Side-chain swaps in a nanobody against an NlpC/P60 family protein

The target was an NlpC/P60 family protein from Paenibacillus sp. NEAU-GSW1, possibly a single domain of it: MNYGKHFVGLRYRKHPPQRAMDCSSFVQSVYAKYGISLPRTAIEQSLFGSFVPKNDLRIGDLLFFYVPGKYPFKDIVGHVAIYAGNQTFIHCVAPYKVVITKMSKPYWKKTYLFSKRISALRANRY

Starting nanobody, numbered sequentially along its chain: QVQLQESGGGLVQPGGSLRLSCAASGTISSLRVAGWYRQAPGKERELVASITSRGRTKYAESVEGRFTISRDNVKNTLYLQMNSLKPEDTAMYYCRDFITESWGQGTQVTVSS

The predicted pose of the binder on its target:
């Protein structure tokens, strides 16, 4: 399965490639490079793809988190990131600020909700 | 691009009831996560009640048991049923769509004898 090779470049990138304004626009721009059109918001993005167990993550899978204080319910998706391998993920945390973060970091471990795997065929039917 | 329009405010005596409505319009799905805020003169805007499109609700402690938030998914309208009103409920009431971060213009509720 060469699915993970499609996103290998993400593992080697330490800086944003271009106009990443927020978490979901960054994900949108990354997937657009591979011909996959995702919706603008993290919540809408979370509706795509198939659930992936945490122990079955592959590079490119989307990780979804809640953001304390953003919504009145703690289980509403407020943030999205891309799994980058080795128990890390890449995400935009502020305009033009893209970082790699360990999944074990307490804030992100606590706020994790679920993960999704996007199929190129199903995403393009959107 | 979502427009929110509140209605249903007015003057009411203590113990009375009012029903607020918030109609959403626009091209984007609205009120998937929504709520009512209120702002009394000289005070900060506070969350009163919130609801998801699946019907899960939360209330401020000061209104729980007296206020009921609901949503009509067909009409894309948010409601706040306010019973057993007290003078301290006097405020401008605002509808909020959390996803689009949109606010309505507000509707005044005044509870006075």
């Amino acid at each position: 399965m060469n699915y993970g090779k499609h996103f290998v470049g993400l593992r080697y990138r330490k800086h944003p490639p271009q106009r990443a304004m927020d978490c979901s626009s960054f994900v949108q721009s990354v997937y657009a490079k591979y011909g996959i059109s995702l919706p603008r918001t993290a919540i809408e993005q979370s509706l795509f793809g198939s659930f992936v167990p945490k122990n079955d993550l592959r590079i490119g899978d989307l990780l979804f988190f809640y953001v304390p204080g953003k919504y009145p319910f703690k289980d509403i998706v407020g943030h999205v990131a891309i799994y980058a391998g080795n128990q890390t993920f890449i995400h935009c945390v502020a305009p033009y600020k893209v970082v790699i973060t360990k999944m074990s970091k307490p804030y992100w471990k606590k706020t994790y909700l679920f993960s999704k795997r996007i199929s190129a065929l199903r995403a393009n039917r959107y | 691009q979502v427009q929110l329009q509140e209605s249903g405010g007015g003057l009411v005596q203590p113990g009375g009831s009012l029903r607020l409505s918030c109609a959403a319009s626009g091209t984007i799905s609205s009120l998937r996560v929504a709520g009512w805020y209120r702002q009394a003169p000289g005070k900060e805007r506070e969350l009163v009640a919130s609801i998801t499109s699946r019907g899960r609700t939360k209330y401020a402690e000061s209104v729980e048991g007296r206020f009921t938030i609901s949503r009509d998914n067909v009409k894309n309208t948010l409601y706040l049923q306010m019973n057993s009103l007290k003078p301290e409920d006097t405020a401008m009431y605002y509808c909020r769509d959390f996803i689009t971060e949109s606010w309505g213009q507000g509707t005044q509720v005044t509870v006075s004898s």

Nothing was measured in the laboratory; all structures and binding effects are computational predictions.

1. The first variant combined S50T and R56Y in the binder's CDR2 with I99V in CDR3. S50 had rested against target P72 and F73, R56 had touched F73 and formed a salt bridge with D75, and I99 had met I43. In silico, affinity declined relative to the starting design. No reliable pose emerged. Tyrosine cannot make the salt bridge, a plausible cost, but no swap could be blamed individually.

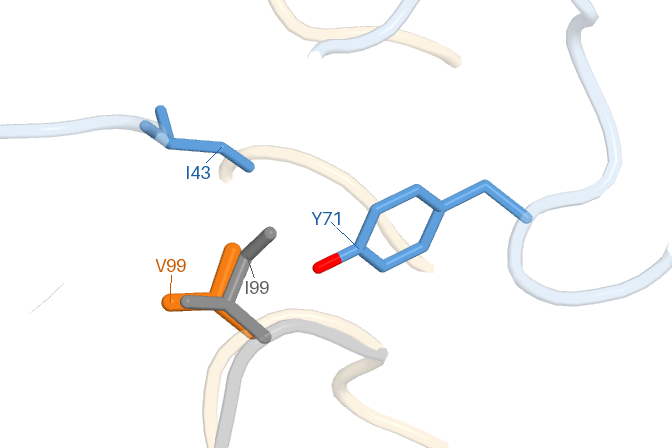
I99V near target I43 and Y71, with the variant overlaid on the earlier pose (old side chain gray, new one orange, target residues blue). These views use one predicted model apiece and draw its polar contacts as dashes; only those that persist from model to model count as bonds in the text.

2. R56K alone replaced the arginine that bridged to target D75 and lay against F73. Predicted binding dropped, and the pose became uncertain. Lysine keeps the positive charge, so arginine's longer reach and flat guanidinium group probably mattered too.

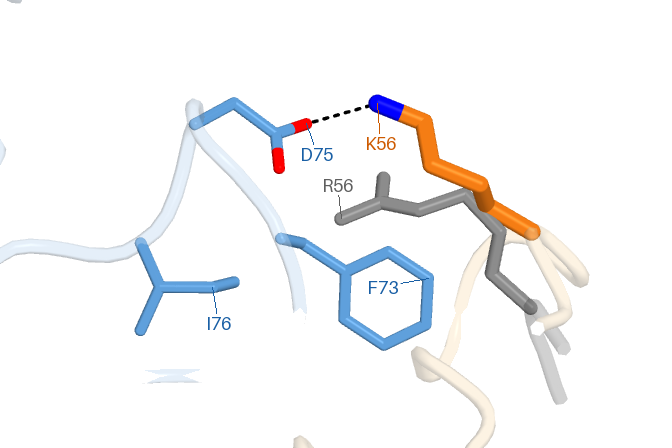
R56K with target F73, D75 and I76.

3. V33H changed a CDR1 valine that touched target I76. The binder's modelled hold was stronger, making this the current lead. Histidine still met I76; elsewhere, binder E101 gained contact with target T41, while binder F98 lost contact with P72. The larger ring may have settled the neighboring loops differently.

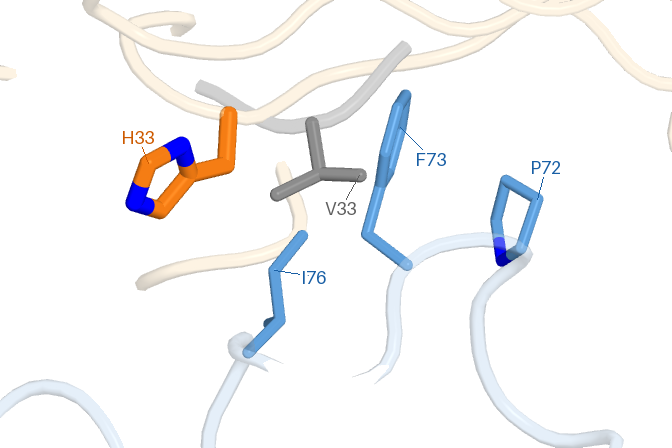
V33H with target P72, F73 and I76.

4. R32Y, T52Y and E101N came together. R32 in CDR1 had no consistent partner, T52 in CDR2 touched target F73, and E101 in CDR3 met T41 and formed a salt bridge with K70. Relative to the current lead, the predicted interaction was much weaker. The variant could not be placed reliably. Losing the charge opposite K70 may have contributed, though that swap was not isolated.

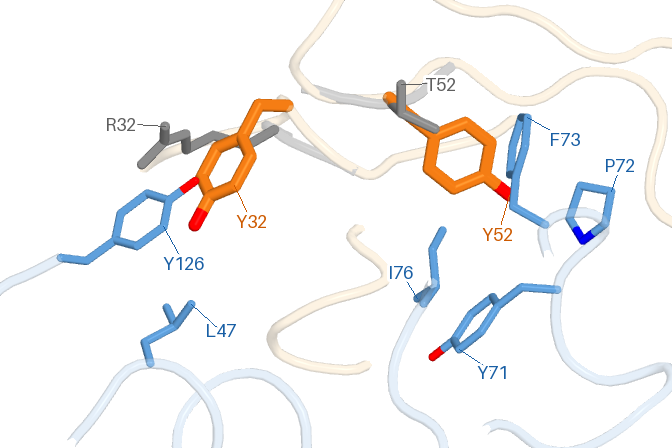
T52Y and R32Y, overlaid on the earlier pose, with target L47, Y71, P72, F73, I76 and Y126.

5. F98I replaced a CDR3 phenylalanine that lay against target Y71 and hydrogen-bonded to it through the backbone. The variant was predicted to bind far less strongly than the current lead. Its pose was unresolved. Isoleucine is also hydrophobic, which suggests that Y71 needed the broad face of an aromatic ring.

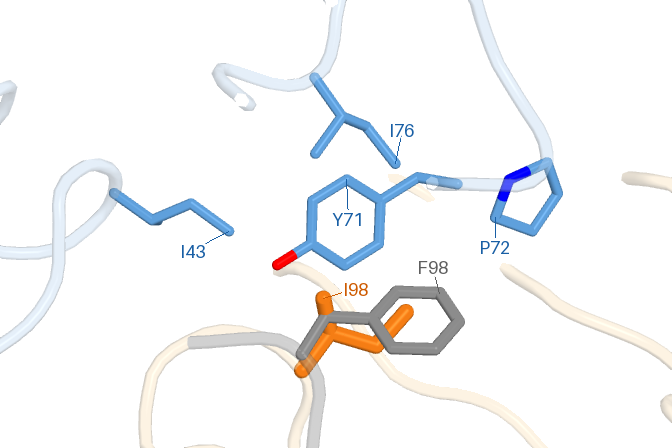
F98I with target I43, Y71, P72 and I76.

6. I99Q put a polar side chain where isoleucine touched target I43 and made a backbone hydrogen bond to T41. The swap was computed to be about neutral for binding and was not kept. Glutamine preserved both contacts, probably because a backbone bond depends little on the side chain and its methylene groups could still meet I43.

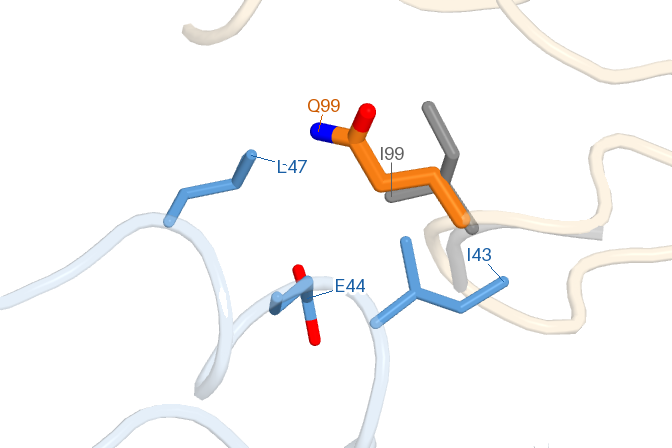
I99Q with target I43, E44 and L47.

7. H33V, S53G and K58N were combined. H33 touched target I76; in CDR2, S53 had no regular partner, while K58 lay against P72 and F73 and hydrogen-bonded to the P72 backbone. In silico, affinity fell far below that of the current lead. No dependable pose was found. The variant undid the earlier gain at 33, and asparagine may have been too short to replace K58, but these effects could not be separated.

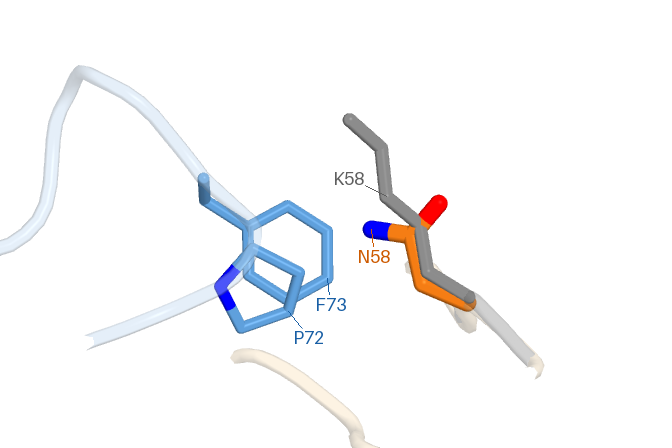
K58N, overlaid on the earlier pose, with target P72 and F73.

8. F98Y added a hydroxyl to the ring beside target Y71, where F98 also made its backbone hydrogen bond. Predicted binding rose, and the variant became the current lead. Y98 touched both Y71 and P72. Its backbone bond was no longer seen, but binder E101 gained a hydrogen bond to Y71. Keeping the ring while engaging more of this target loop likely explained the gain.

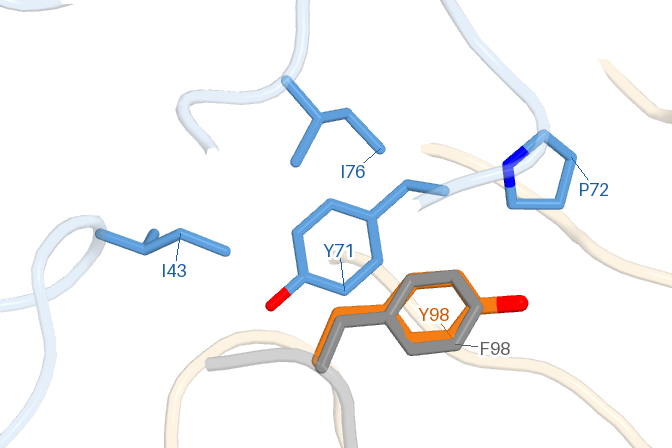
F98Y with target I43, Y71, P72 and I76.

9. S53I, K58Q and I99F followed. S53 lacked a stable contact, K58 held target P72 and F73, and I99 met T41 and I43. The modelled hold on the target was much weaker. Yet I53 remained unengaged, Q58 kept lysine's contacts, including the hydrogen bond, and F99 kept isoleucine's while also reaching target L47. The contacts did not explain the loss.

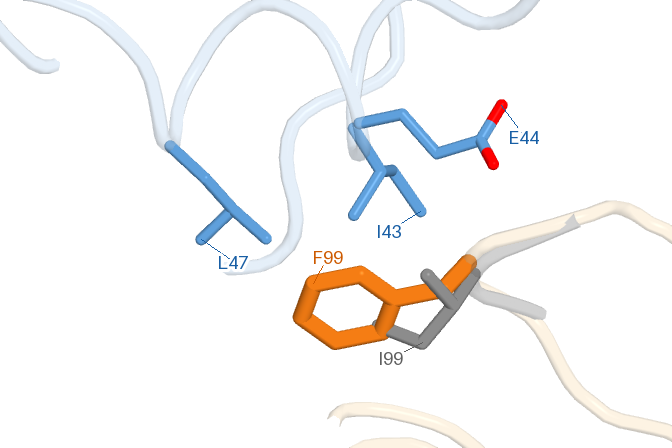
I99F with target I43, E44 and L47.

10. T52Y, now alone, enlarged the threonine that touched target F73. The predicted interaction was neither appreciably stronger nor weaker, so the current lead stood. Y52 reached target Y71, P72, F73 and I76, binder R54 gained a salt bridge with D75, and binder T100 met E44. However, the binder's framework L47 lost P72, and its S50 lost P72 and F73. The gains and losses apparently cancelled.

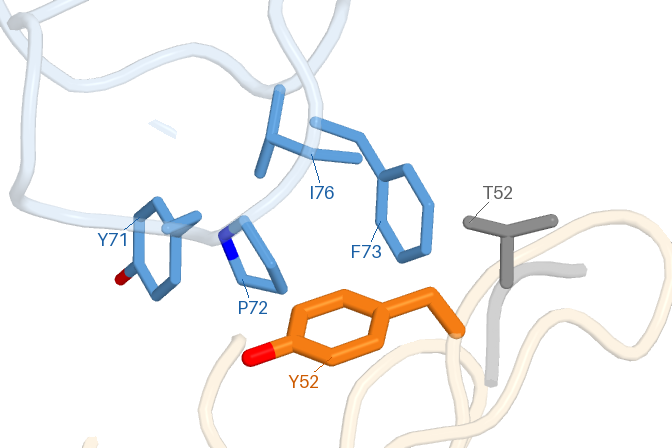
T52Y with target Y71, P72, F73 and I76.

11. S50L, T52H and T57N all altered CDR2. S50 touched target P72 and F73, T52 touched F73, and T57 only grazed it. This variant was expected to bind far less strongly than the current lead, and its placement was uncertain. Since position 52 had tolerated a ring, crowding by leucine at 50 was a possible cause, though not tested alone.

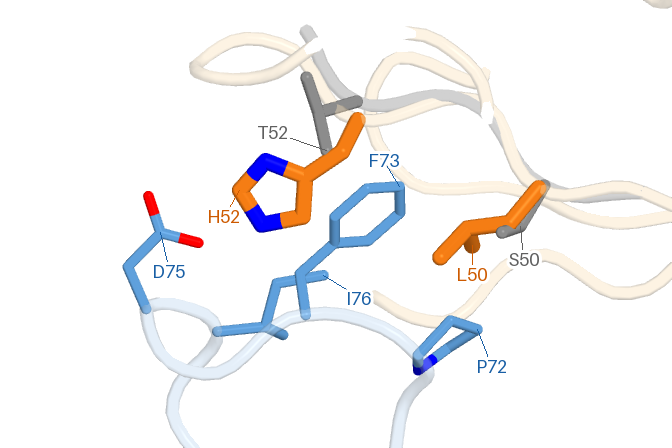
S50L and T52H, overlaid on the earlier pose, with target P72, F73, D75 and I76.

12. R56I put a branched hydrophobic residue in place of the arginine that contacted target F73 and D75. The swap hindered predicted binding. The salt bridge vanished and isoleucine merely brushed F73, suggesting that it lacked both the charge and the length for this site.

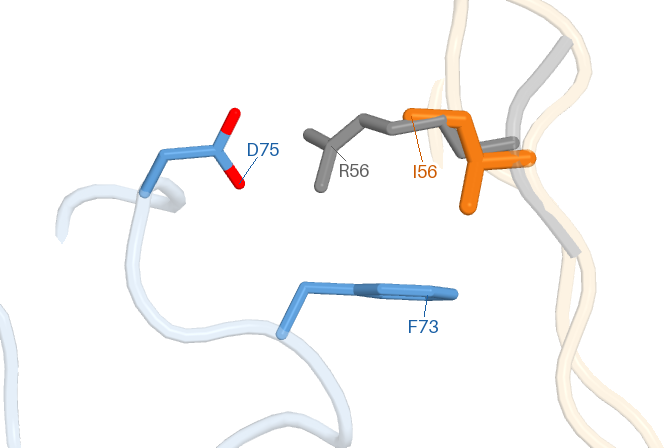
R56I with target F73 and D75.

13. R56W offered a large aromatic ring in place of the same arginine beside target F73 and D75. In silico, affinity declined relative to the current lead. Tryptophan made only glancing contact with F73 and no salt bridge. Bulk apparently could not replace arginine's combination of charge and shape.

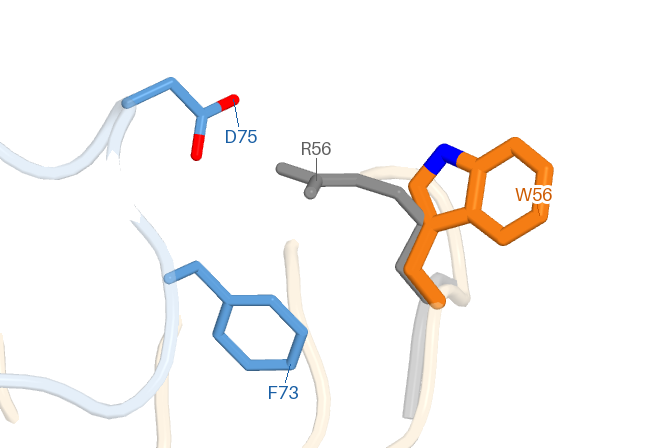
R56W with target F73 and D75.

14. I99V, this time alone, trimmed one carbon from the residue that touched target I43 and bonded through its backbone to T41. Predicted binding rose, giving a new current lead. Valine kept both contacts, so they offered no clear explanation; it may simply have fitted more easily against the helix carrying I43. The first variant had thus contained a swap that could help on its own.

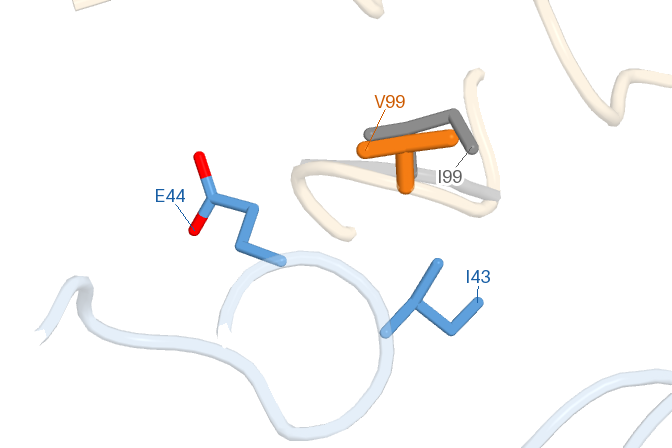
I99V with target I43 and E44.

15. S50E, K58R and Y98A changed three residues around target P72. S50 and K58 also touched F73, K58 bonded to the P72 backbone, and Y98 also lay against Y71. The binder's computed hold was far weaker, with no trustworthy pose. Removing the ring at 98 echoed F98I, and glutamate may have suited the nonpolar P72 and F73 poorly, but neither swap was isolated.

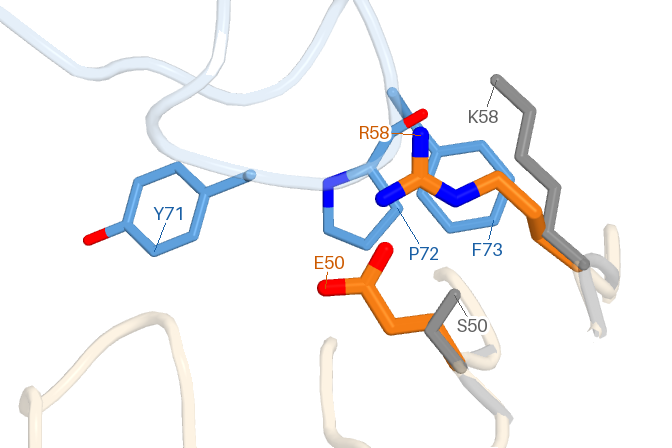
K58R and S50E, overlaid on the earlier pose, with target Y71, P72 and F73.

16. I28Y and R32M in CDR1 accompanied S50G. I28 had no lasting contact, R32 only skimmed target L47, and S50 touched P72 and F73. Together they made the predicted interaction stronger than the current lead's, and all were kept. Y28 remained unengaged, M32 settled against target L47, and G50 scarcely reached P72 and F73. Methionine plausibly suited leucine better than a charged arginine did, and glycine may have made room, but the credit belonged to the set.

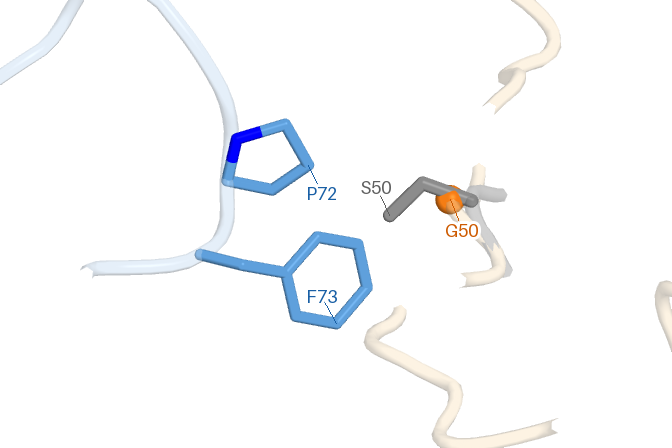
S50G with target P72 and F73.

That variant was the best overall. It carried I28Y, R32M, V33H, S50G, F98Y and I99V, had a confidently modelled interface, and was predicted to bind far better than the starting design.

Final sequence: QVQLQESGGGLVQPGGSLRLSCAASGTYSSLMHAGWYRQAPGKERELVAGITSRGRTKYAESVEGRFTISRDNVKNTLYLQMNSLKPEDTAMYYCRDYVTESWGQGTQVTVSS

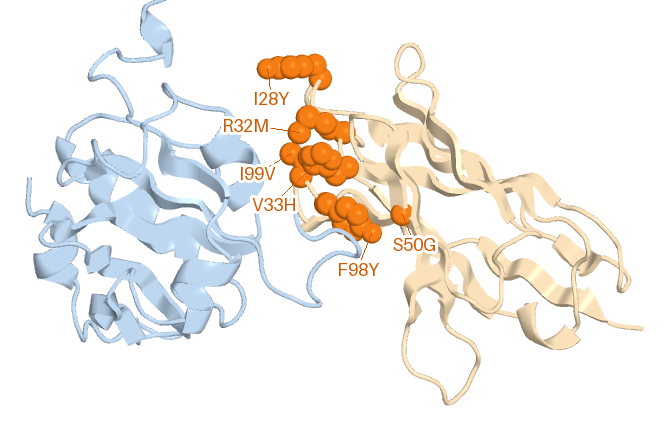
The whole final complex, with the target pale blue, the binder pale orange and side chains that differ from the start as orange spheres.

Against the target's loop residues K70 to I76, the predictions favor an aromatic ring at binder position 98, preferably tyrosine, beside Y71 and P72; arginine at 56 for F73 and D75; and histidine over valine at 33 for I76. The favored design also kept K58 and framework L47 against P72, T52 against F73, and E101 pairing with K70 and Y71. Against the target's helix, the predictions favor a compact valine at 99, touching I43 and E44 while its backbone bonds to T41. With less certainty, they favor methionine at 32 for target L47 and a very small residue at 50.

They argue against removing the ring at 98 or replacing R56, even with lysine. Larger residues at 50 and replacements of K58 or E101 appeared only in losing combinations, so they warrant caution. Extra contacts alone, as with tyrosine at 52, did not ensure better predicted binding.